Designing a small binder for the lipoprotein Blc

A phenylalanine on a loop, next to a proline and another phenylalanine, was the landmark of this site. The target was the outer membrane lipoprotein Blc from Alphaproteobacteria, possibly just one domain of it.

Target sequence: MKQLAGLAVISIALGTGGCITSSGPGGGPPPVAMVDQARFYTGDWHEIAYRPNWVTEGCVAGITRYTPKTDKVDKVGVRDSCREKTLDGKEKVVEGTGHILDPGTNAKIRVEYFPFVTRETWVAALAPDYSWFISTTPDFGEVNIFTRNPQPGEALISELTAKIKAWGYDTSLLAFPPQPPR

Starting binder, 66 residues: VDYRDPEFRARLRAAYYSALEDYRRGDRDAGRERLADLDIDFTVVRNSDLFFALADIYQDFLRENA

Backbone model:
Amino acid sequence: MKQLAGLAVISIALGTGGCITSSGPGGGPPPVAMVDQARFYTGDWHEIAYRPNWVTEGCVAGITRYTPKTDKVDKVGVRDSCREKTLDGKEKVVEGTGHILDPGTNAKIRVEYFPFVTRETWVAALAPDYSWFISTTPDFGEVNIFTRNPQPGEALISELTAKIKAWGYDTSLLAFPPQPPR
Amino acid sequence: VDYRDPEFRARLRAAYYSALEDYRRGDRDAGRERLADLDIDFTVVRNSDLFFALADIYQDFLRENA
């Protein structure tokens, strides 16, 4: 398995002076070099890990749903949802229009939910089979783990959390809320 | 910043409502300038209280200008 666990090397063990590598403290990794738009910006991504703030504490079963806009280059329909407190809690839903900022590479998206209110994220790591990804905000203040399977398994979660930590993010800020069964 | 603070909420509403008026008339840049003094990065809105406060103002705007 060609896995990102060799990534100390892939984190550009530029070697020796490697403070410039993707693992440098104070800054996050660059976005991945390429995201296949048709494979990535479609269907449901389950939010396995996120950074809560005090008012979203306890929001669970987060999902980002992408809906392709094949007649509009670089646009994607976005539906973000979660459940308040428990899996049977009230659903919170917001929808917006995603704008791919780096056409051809497709690793940066800005979602506009309503006028002036946007959220830009980068795909910082992506499974070769598109089964999971890690998103970051440009300032590295927020990091999320998303998977296609709402129950991805503890080994994968531990591996991806370790990757986030290796980038210099304080993973104690992450919550891992309950997810629906398969 | 305490996004629940009533004085902040009043400032937020005044600025954002005015920005929405500019936006509706096609002047997004003018609208963005009205928001500049709020010290909020509208490109990455992180806080749910802030996000839903803005959503509520927008819904009021749509309703009042239907």
């Amino acid at each position: 398995m060609k896995q990102l666990a060799g990534l100390a090397v892939i984190s550009i063990a530029l070697g020796t002076g490697g403070c410039i590598t993707s693992s440098g403290p104070g800054g996050g990794p660059p976005p991945v070099a390429m995201v296949d738009q048709a494979r990535f910006y479609t269907g449901d991504w389950h939010e396995i890990a996120y950074r809560p703030n005090w008012v979203t504490e306890g929001c669970v079963a987060g999902i980002t749903r992408y809906t392709p806009k094949t007649d509009k280059v670089d646009k994607v329909g976005v539906r973000d949802s979660c459940r308040e407190k428990t899996l049977d809690g009230k659903e919170k839903v917001v929808e917006g229009t995603g704008h791919i900022l780096d056409p051809g590479t497709n690793a940066k998206i800005r979602v506009e939910y309503f006028p002036f209110v946007t959220r830009e994220t980068w795909v910082a790591a992506l499974a070769p089979d598109y089964s999971w990804f890690i998103s970051t905000t440009p300032d590295f203040g927020e990091v999320n783990i998303f998977t296609r399977n709402p129950q991805p398994g503890e080994a994968l979660i531990s591996e991806l959390t370790a990757k986030i930590k290796a980038w210099g993010y304080d993973t104690s800020l992450l919550a891992f809320p309950p997810q629906p069964p398969r | 910043v305490d996004y629940r603070d009533p004085e902040f909420r009043a400032r937020l509403r005044a600025a954002y409502y005015s920005a929405l008026e500019d936006y509706r008339r096609g002047d997004r840049d003018a609208g963005r300038e009205r928001l500049a003094d709020l010290d909020i990065d509208f490109t990455v809105v992180r806080n749910s209280d802030l996000f839903f406060a803005l959503a509520d103002i927008y819904q009021d705007f749509l309703r009042e200008n239907a």

That landmark was Blc's Phe116, and the binder's first two helices gathered around it. A binder loop ran past Blc's Thr118, and the third helix lay against Blc's Val94, Tyr113 and Phe114. Every structure and outcome here was computed, and none was checked by experiment. Each round changed binder residues in the best design so far and was judged against that design.

Round 1. The changes were Val45 to Ala and Arg46 to Glu in the loop, and Leu54 to Tyr in the third helix. Val45 had grazed Blc's Val117, Arg46 had formed salt bridges with its Asp139 and Glu142, and Leu54 had touched its Phe114. Computed binding went down. The binder shifted, Tyr54 met Blc's Val117, and the salt bridges vanished, probably because an acid suited those acidic neighbours poorly.

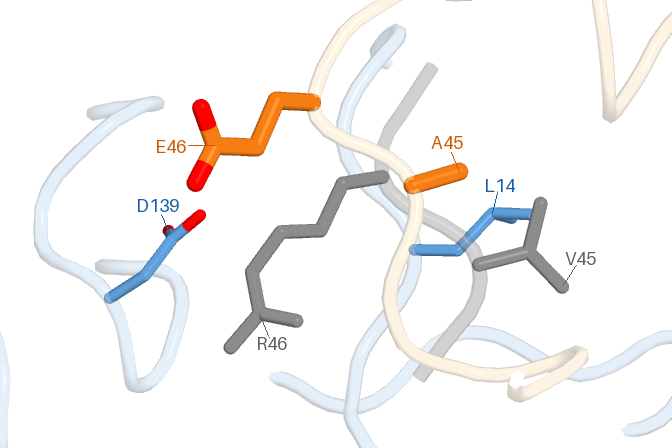
Arg46 to Glu and Val45 to Ala, with Blc's Leu14 and Asp139; old side chains are gray, new ones orange and target residues blue. Throughout, dashed lines are the polar contacts of just the one model drawn; some don't hold up in repeat predictions, and the text doesn't count them.

Round 2. In the first helix, Ala19 to Leu and Leu20 to Arg altered residues resting on Blc's Phe116 and Pro115, respectively. Computed binding fell steeply. No reliable placement of the binder emerged, so crowding or an unwelcome charge at this nonpolar loop was only a guess.

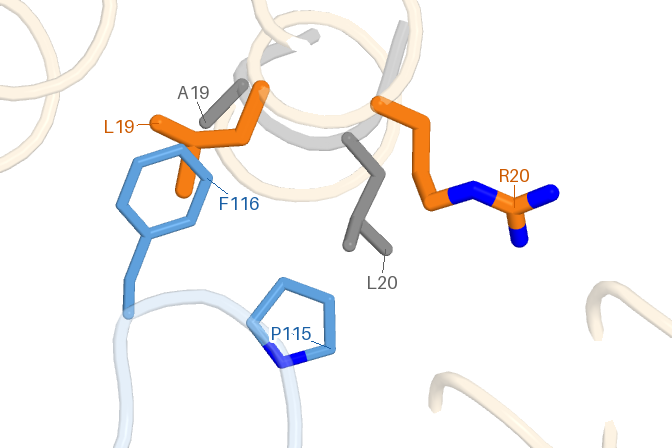
Ala19 to Leu and Leu20 to Arg, with Blc's Pro115 and Phe116.

Round 3. Tyr16 to Glu came with Phe42 to Asn. The first-helix tyrosine had hydrogen-bonded to Blc's Pro115 backbone, while the loop phenylalanine had touched its Phe116 and paired backbones with its Thr118. The pair lowered computed binding. The binder moved and both new residues only brushed the target, suggesting that smaller polar groups could not replace the rings.

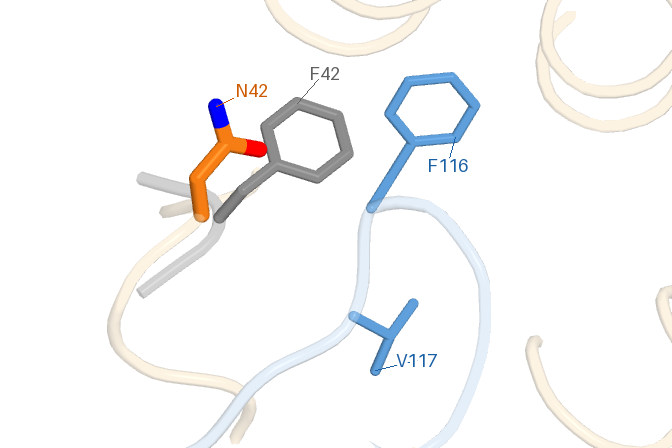
Phe42 to Asn, with Blc's Phe116 and Val117.

Round 4. Val44 to Gln and Val45 to Ile replaced loop residues that had just grazed Blc around Thr118, and Ala55 to Lys replaced a third-helix contact with its Phe114. Computed binding went up, and all three changes were carried forward. Gln44 hydrogen-bonded to Blc's Glu120 backbone and touched its Thr137, Ile45 met its Val117, and Lys55 stayed on its Phe114. Longer side chains apparently closed gaps, though none was tested alone.

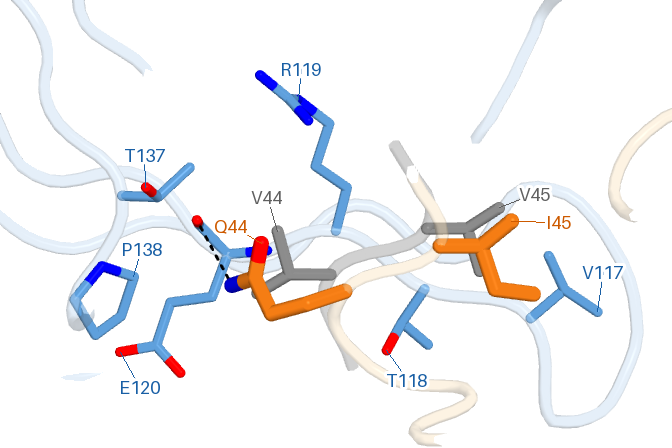
Val44 to Gln and Val45 to Ile, with Blc's Val117, Thr118, Glu120 and Thr137.

Round 5. Leu35 to Ser affected a second-helix contact with Blc's Phe116, and Ser48 to Ala a loop contact with its Val55. Down went computed binding. Neither replacement kept a steady hold on the target, and losing leucine's nonpolar cover over the ring was a plausible cost.

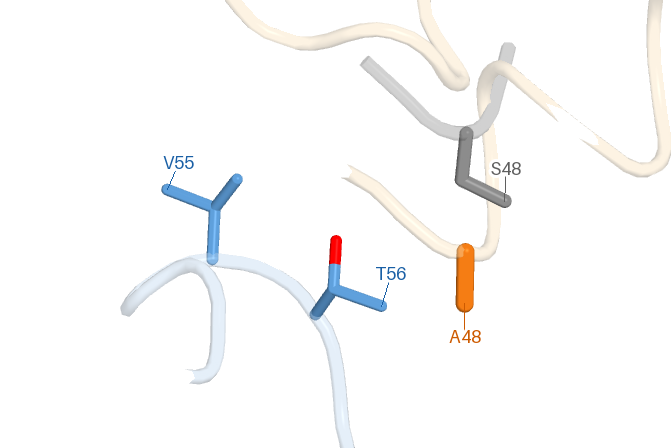
Ser48 to Ala, with Blc's Val55 and Thr56.

Round 6. Arg32 to Trp changed a second-helix residue lying on Blc's Phe116. Phe51 to Leu changed a third-helix residue touching its Val94, Tyr113, Phe114 and Val117. Computed binding rose sharply, and this became the best design so far. Trp32 lay on Phe116, Leu51 kept only Val94 and Tyr113, and the binder's Gln44 gained a backbone bond to Blc's Thr118. Ring-to-ring packing may have helped, as may the more compact leucine.

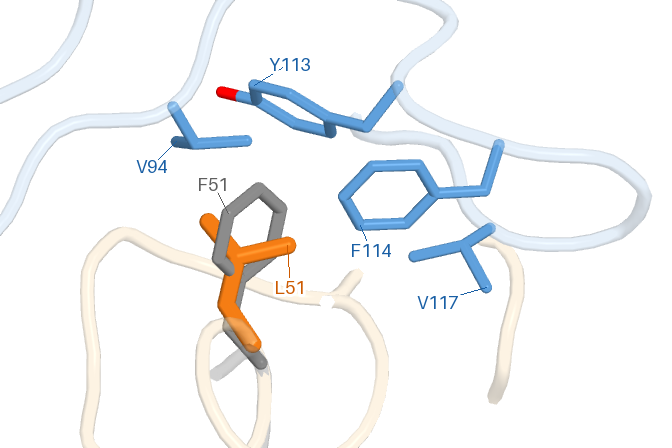
Phe51 to Leu, with Blc's Val94, Tyr113, Phe114 and Val117.

Round 7. Next came Tyr16 to Phe, Ala19 to Trp and Tyr58 to Ile. Tyr16 had bonded to Blc's Pro115 backbone, Ala19 had touched its Phe116, and third-helix Tyr58 had covered its Phe114 and Pro115. The result was a large drop in computed binding. Phe16 lacked the bonding hydroxyl, and Ile58 kept only Phe114. Trp19 reached Pro115 and Phe116, perhaps displacing the binder's Leu20 and Tyr23, which lost their contacts there.

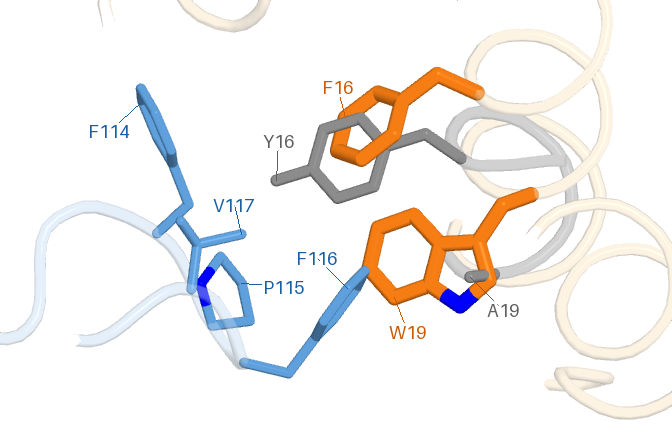
Tyr16 to Phe and Ala19 to Trp, with Blc's Phe114 through Val117.

Round 8. This round combined Trp32 to Phe, Arg46 to Glu and Leu51 to Trp. Trp32 had rested on Blc's Phe116, Leu51 on its Val94 and Tyr113, and Arg46, by now, had a salt bridge to its Glu47. Computed binding went far down. Phe32 held its contact and Trp51 touched more, but the binder shifted and Gln44 lost its hydrogen bonds. Glu46 sat near Blc's Glu142, where repulsion was likely.

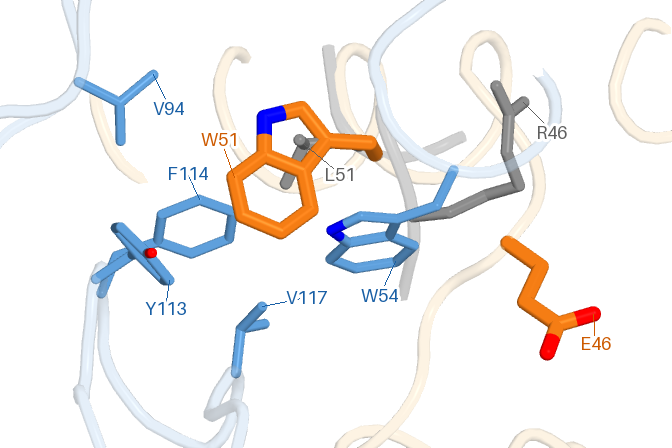
Leu51 to Trp and Arg46 to Glu, with Blc's Trp54, Val94, Tyr113 and Phe114.

Round 9. The changes were Ala19 to Phe, beside Blc's Phe116, with Phe42 to Gln and Gln44 to Asn. Both loop residues had paired backbones with Blc's Thr118. Computed binding dropped heavily. The pose changed, Gln42 lost contact, and Asn44 moved to Blc's Arg51 and Asn53. Phe19 touched its Pro115 and Phe116, but several binder neighbours left Phe116, again suggesting crowding.

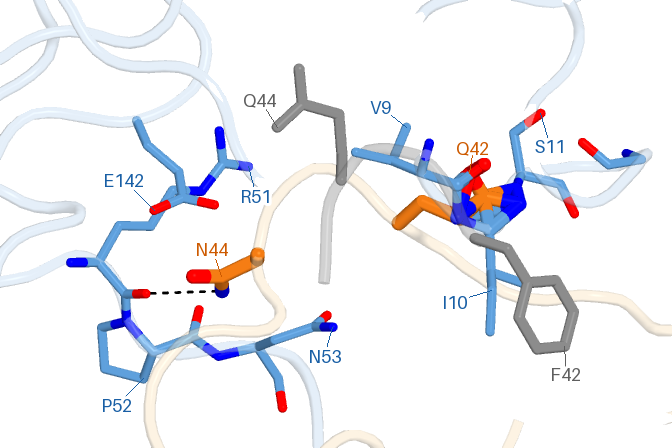
Gln44 to Asn and Phe42 to Gln, with Blc's Arg51, Asn53 and Glu142.

Round 10. Arg4 to Glu, near the binder's amino terminus, changed the salt-bridge partner of Blc's Glu57. Ile45 to Val and Leu51 to Val shortened residues touching its Val117 and its Val94 and Tyr113, respectively. Computed binding declined. Val45 kept its contacts, but the bridge disappeared and Val51 no longer reached Tyr113; either loss could have been responsible.

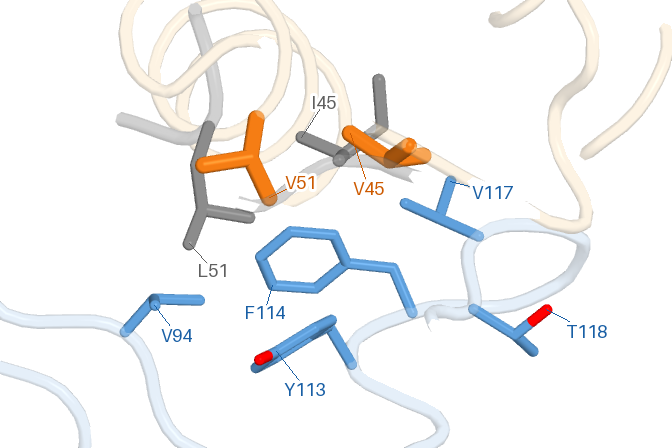
Ile45 to Val and Leu51 to Val, with Blc's Val94, Tyr113 and Val117.

Round 11. Asp2 to Trp replaced a terminal residue skimming Blc's Val55, and Ile45 to Tyr one that had touched its Val117 and bonded to its Thr118. Together they sent computed binding down. Trp2 found Blc's Trp54 and Tyr45 turned to its Val55, but binder positions 44 and 45 both lost their backbone pairing, which probably outweighed the new packing.

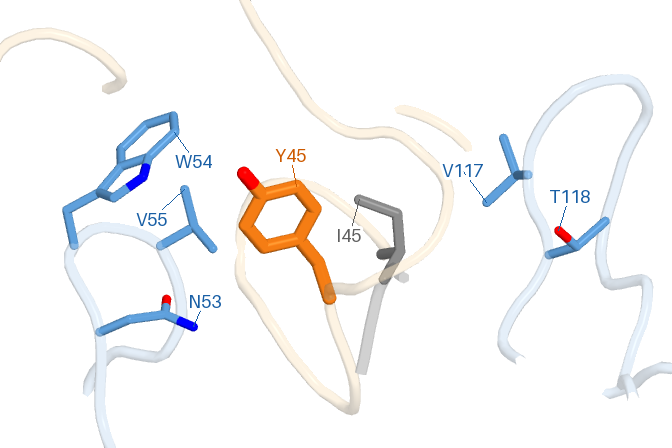
Ile45 to Tyr, with Blc's Val55, Val117 and Thr118.

Round 12. Ala19 to Asn was paired with Tyr58 to Gly, at positions touching Blc's Phe116 and its Phe114 and Pro115, respectively. Computed binding plunged. The binder could not be placed with confidence, leaving no contacts to interpret, although glycine would remove the ring and might loosen the helix.

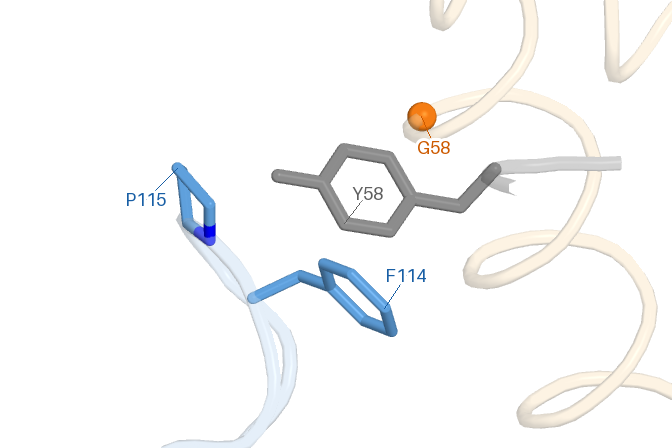
Tyr58 to Gly, with Blc's Phe114 and Pro115.

Round 13. Trp32 to Arg restored the original residue over Blc's Phe116, while Gln44 to Asn shortened the side chain reaching its Glu120 and Thr137. A steep fall in computed binding followed. Arg32 still touched Phe116, and Asn44 kept only the backbone bond to Thr118. The amide seemed too short, and the tryptophan may also have been missed.

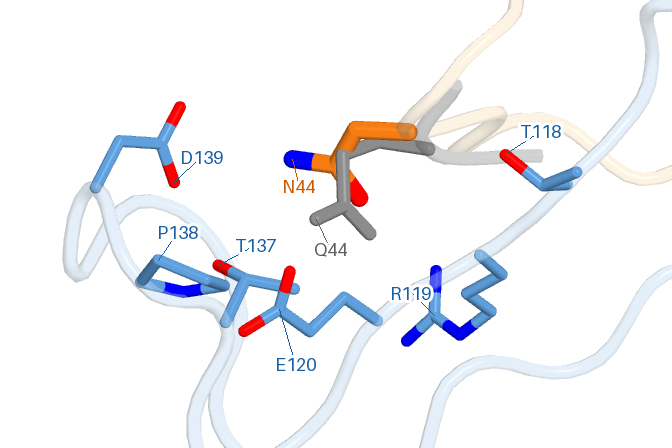
Gln44 to Asn, with Blc's Thr118, Glu120 and Thr137.

Round 14. Gly31 to Trp, in the second helix, joined Arg46 to Glu and Lys55 to Met. Gly31 had grazed Blc's Phe116, Arg46 had bridged to its Glu47, and Lys55 had bonded to its Val93 backbone. Computed binding ended much lower. Trp31 took Phe116, apparently at the expense of the binder's Arg28 and Trp32. Glu46 faced Blc's like-charged Asp139, and Met55 packed without the hydrogen bond.

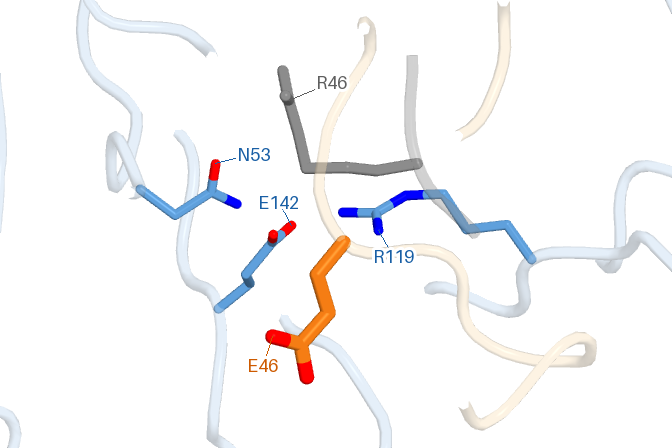
Arg46 to Glu, with Blc's Asn53, Arg119 and Glu142.

Round 15. Arg28 to Lys and Leu35 to Tyr changed two second-helix contacts with Blc's Phe116. This took computed binding down. Lys28 hardly reached the ring, while Tyr35 touched it and Blc's Val117. The binder shifted and lost backbone bonds to Blc's Thr118, so leucine may simply have fitted better than either serine or tyrosine.

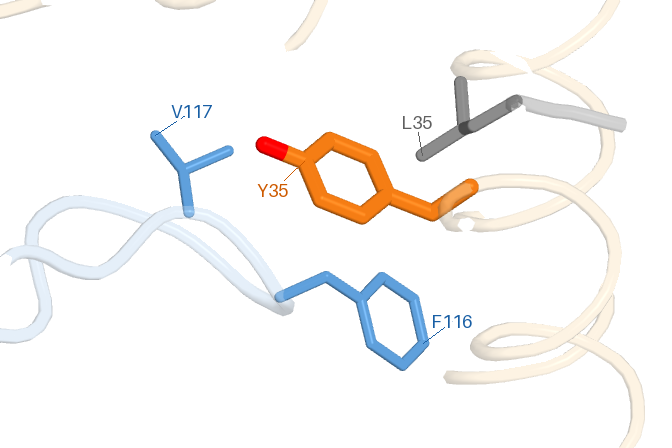
Leu35 to Tyr, with Blc's Phe116 and Val117.

Round 16. The set was Gln44 to Glu, Arg46 to Ile and Tyr58 to Phe. These positions had engaged Blc's Glu120 backbone, its Glu47, and its Phe114 and Pro115, in that order. Computed binding sank a long way. Phe58 preserved its packing, so the loop was the likelier cause: Glu44 lost the Glu120 bond and approached Blc's acidic Asp139, and Ile46 could form no salt bridge.

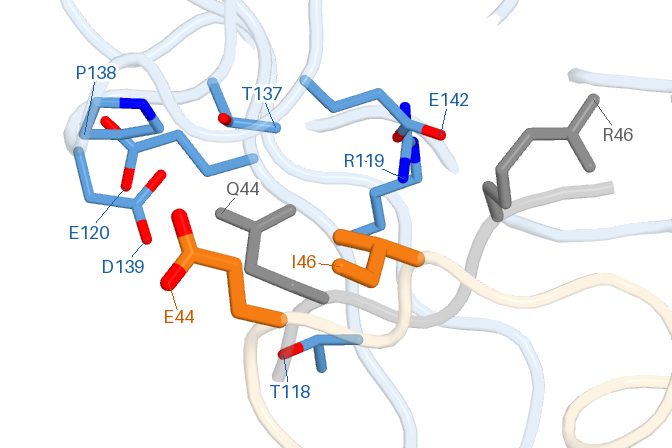
Gln44 to Glu and Arg46 to Ile, with Blc's Glu120, Asp139 and Glu142.

Round 17. Arg46 to Lys accompanied Lys55 to Trp. Besides its salt bridge, the arginine had lain against Blc's Tyr50 and Arg119; the lysine had engaged its Val93, Val94 and Phe114. Computed binding was down by a wide margin. Lys46 bridged to Blc's Glu142 instead, and Trp55 kept only Phe114. Positive charge alone may not have sufficed, or the tryptophan may have fitted badly.

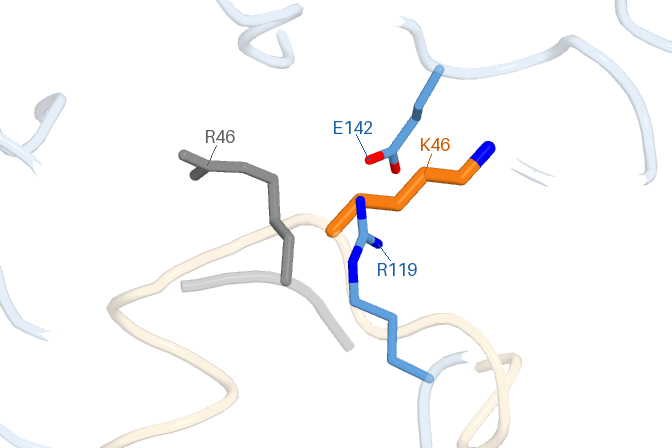
Arg46 to Lys, with Blc's Arg119 and Glu142.

Round 18. Arg46 to Phe and Lys55 to Tyr replaced the partners of Blc's Glu47 and Val93. Computed binding fell markedly. Phe46 settled on Blc's Tyr113, Val117 and Arg119, and Tyr55 on its Val94 and Phe114. That packing apparently could not repay the lost salt bridge and hydrogen bond.

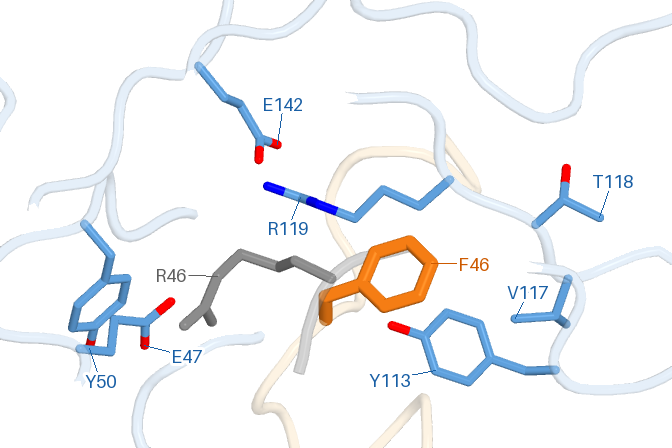
Arg46 to Phe, with Blc's Glu47, Tyr113, Val117 and Arg119.

The best design overall came from round 6, carrying Trp32, Gln44, Ile45, Leu51 and Lys55. Its computed binding was far above the starting design's, and its interface was predicted with confidence.

Final binder: VDYRDPEFRARLRAAYYSALEDYRRGDRDAGWERLADLDIDFTQIRNSDLLFALKDIYQDFLRENA

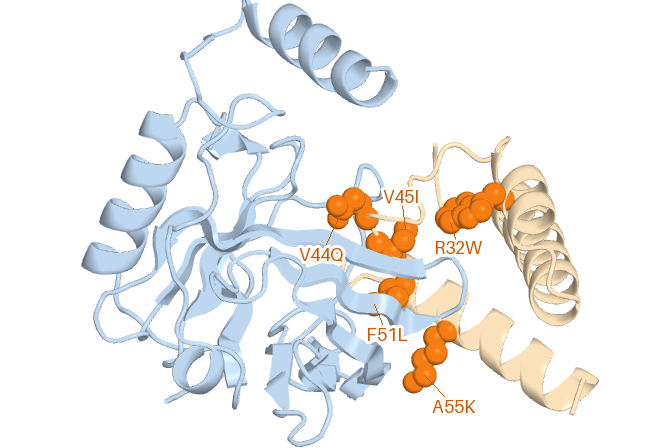
The final complex, with Blc pale blue, the binder pale orange and side chains that differ from the start as orange spheres.

So what did this target want? Changes always came in groups, so preferences at single positions remained inferences. Around Blc's Phe114, Pro115 and Phe116, the predictions favored a close-fitting shell of binder residues: aromatic Tyr16, Trp32 and Tyr58, aliphatic Leu20 and Leu35, and a small Ala19. Along Blc's Val117 to Glu120, they favored backbone pairing, with Gln44's long, neutral amide and Ile45's nonpolar branch. Arg46 suited the acidic patch nearby, medium-sized Leu51 fitted Blc's Val94 and Tyr113, and Lys55 supplied both packing and a bond to its Val93 backbone. The predictions argued against acids at binder positions 44 and 46, extra bulk at 19 and 31, and new contacts gained at the cost of the backbone pairing with Blc's Thr118.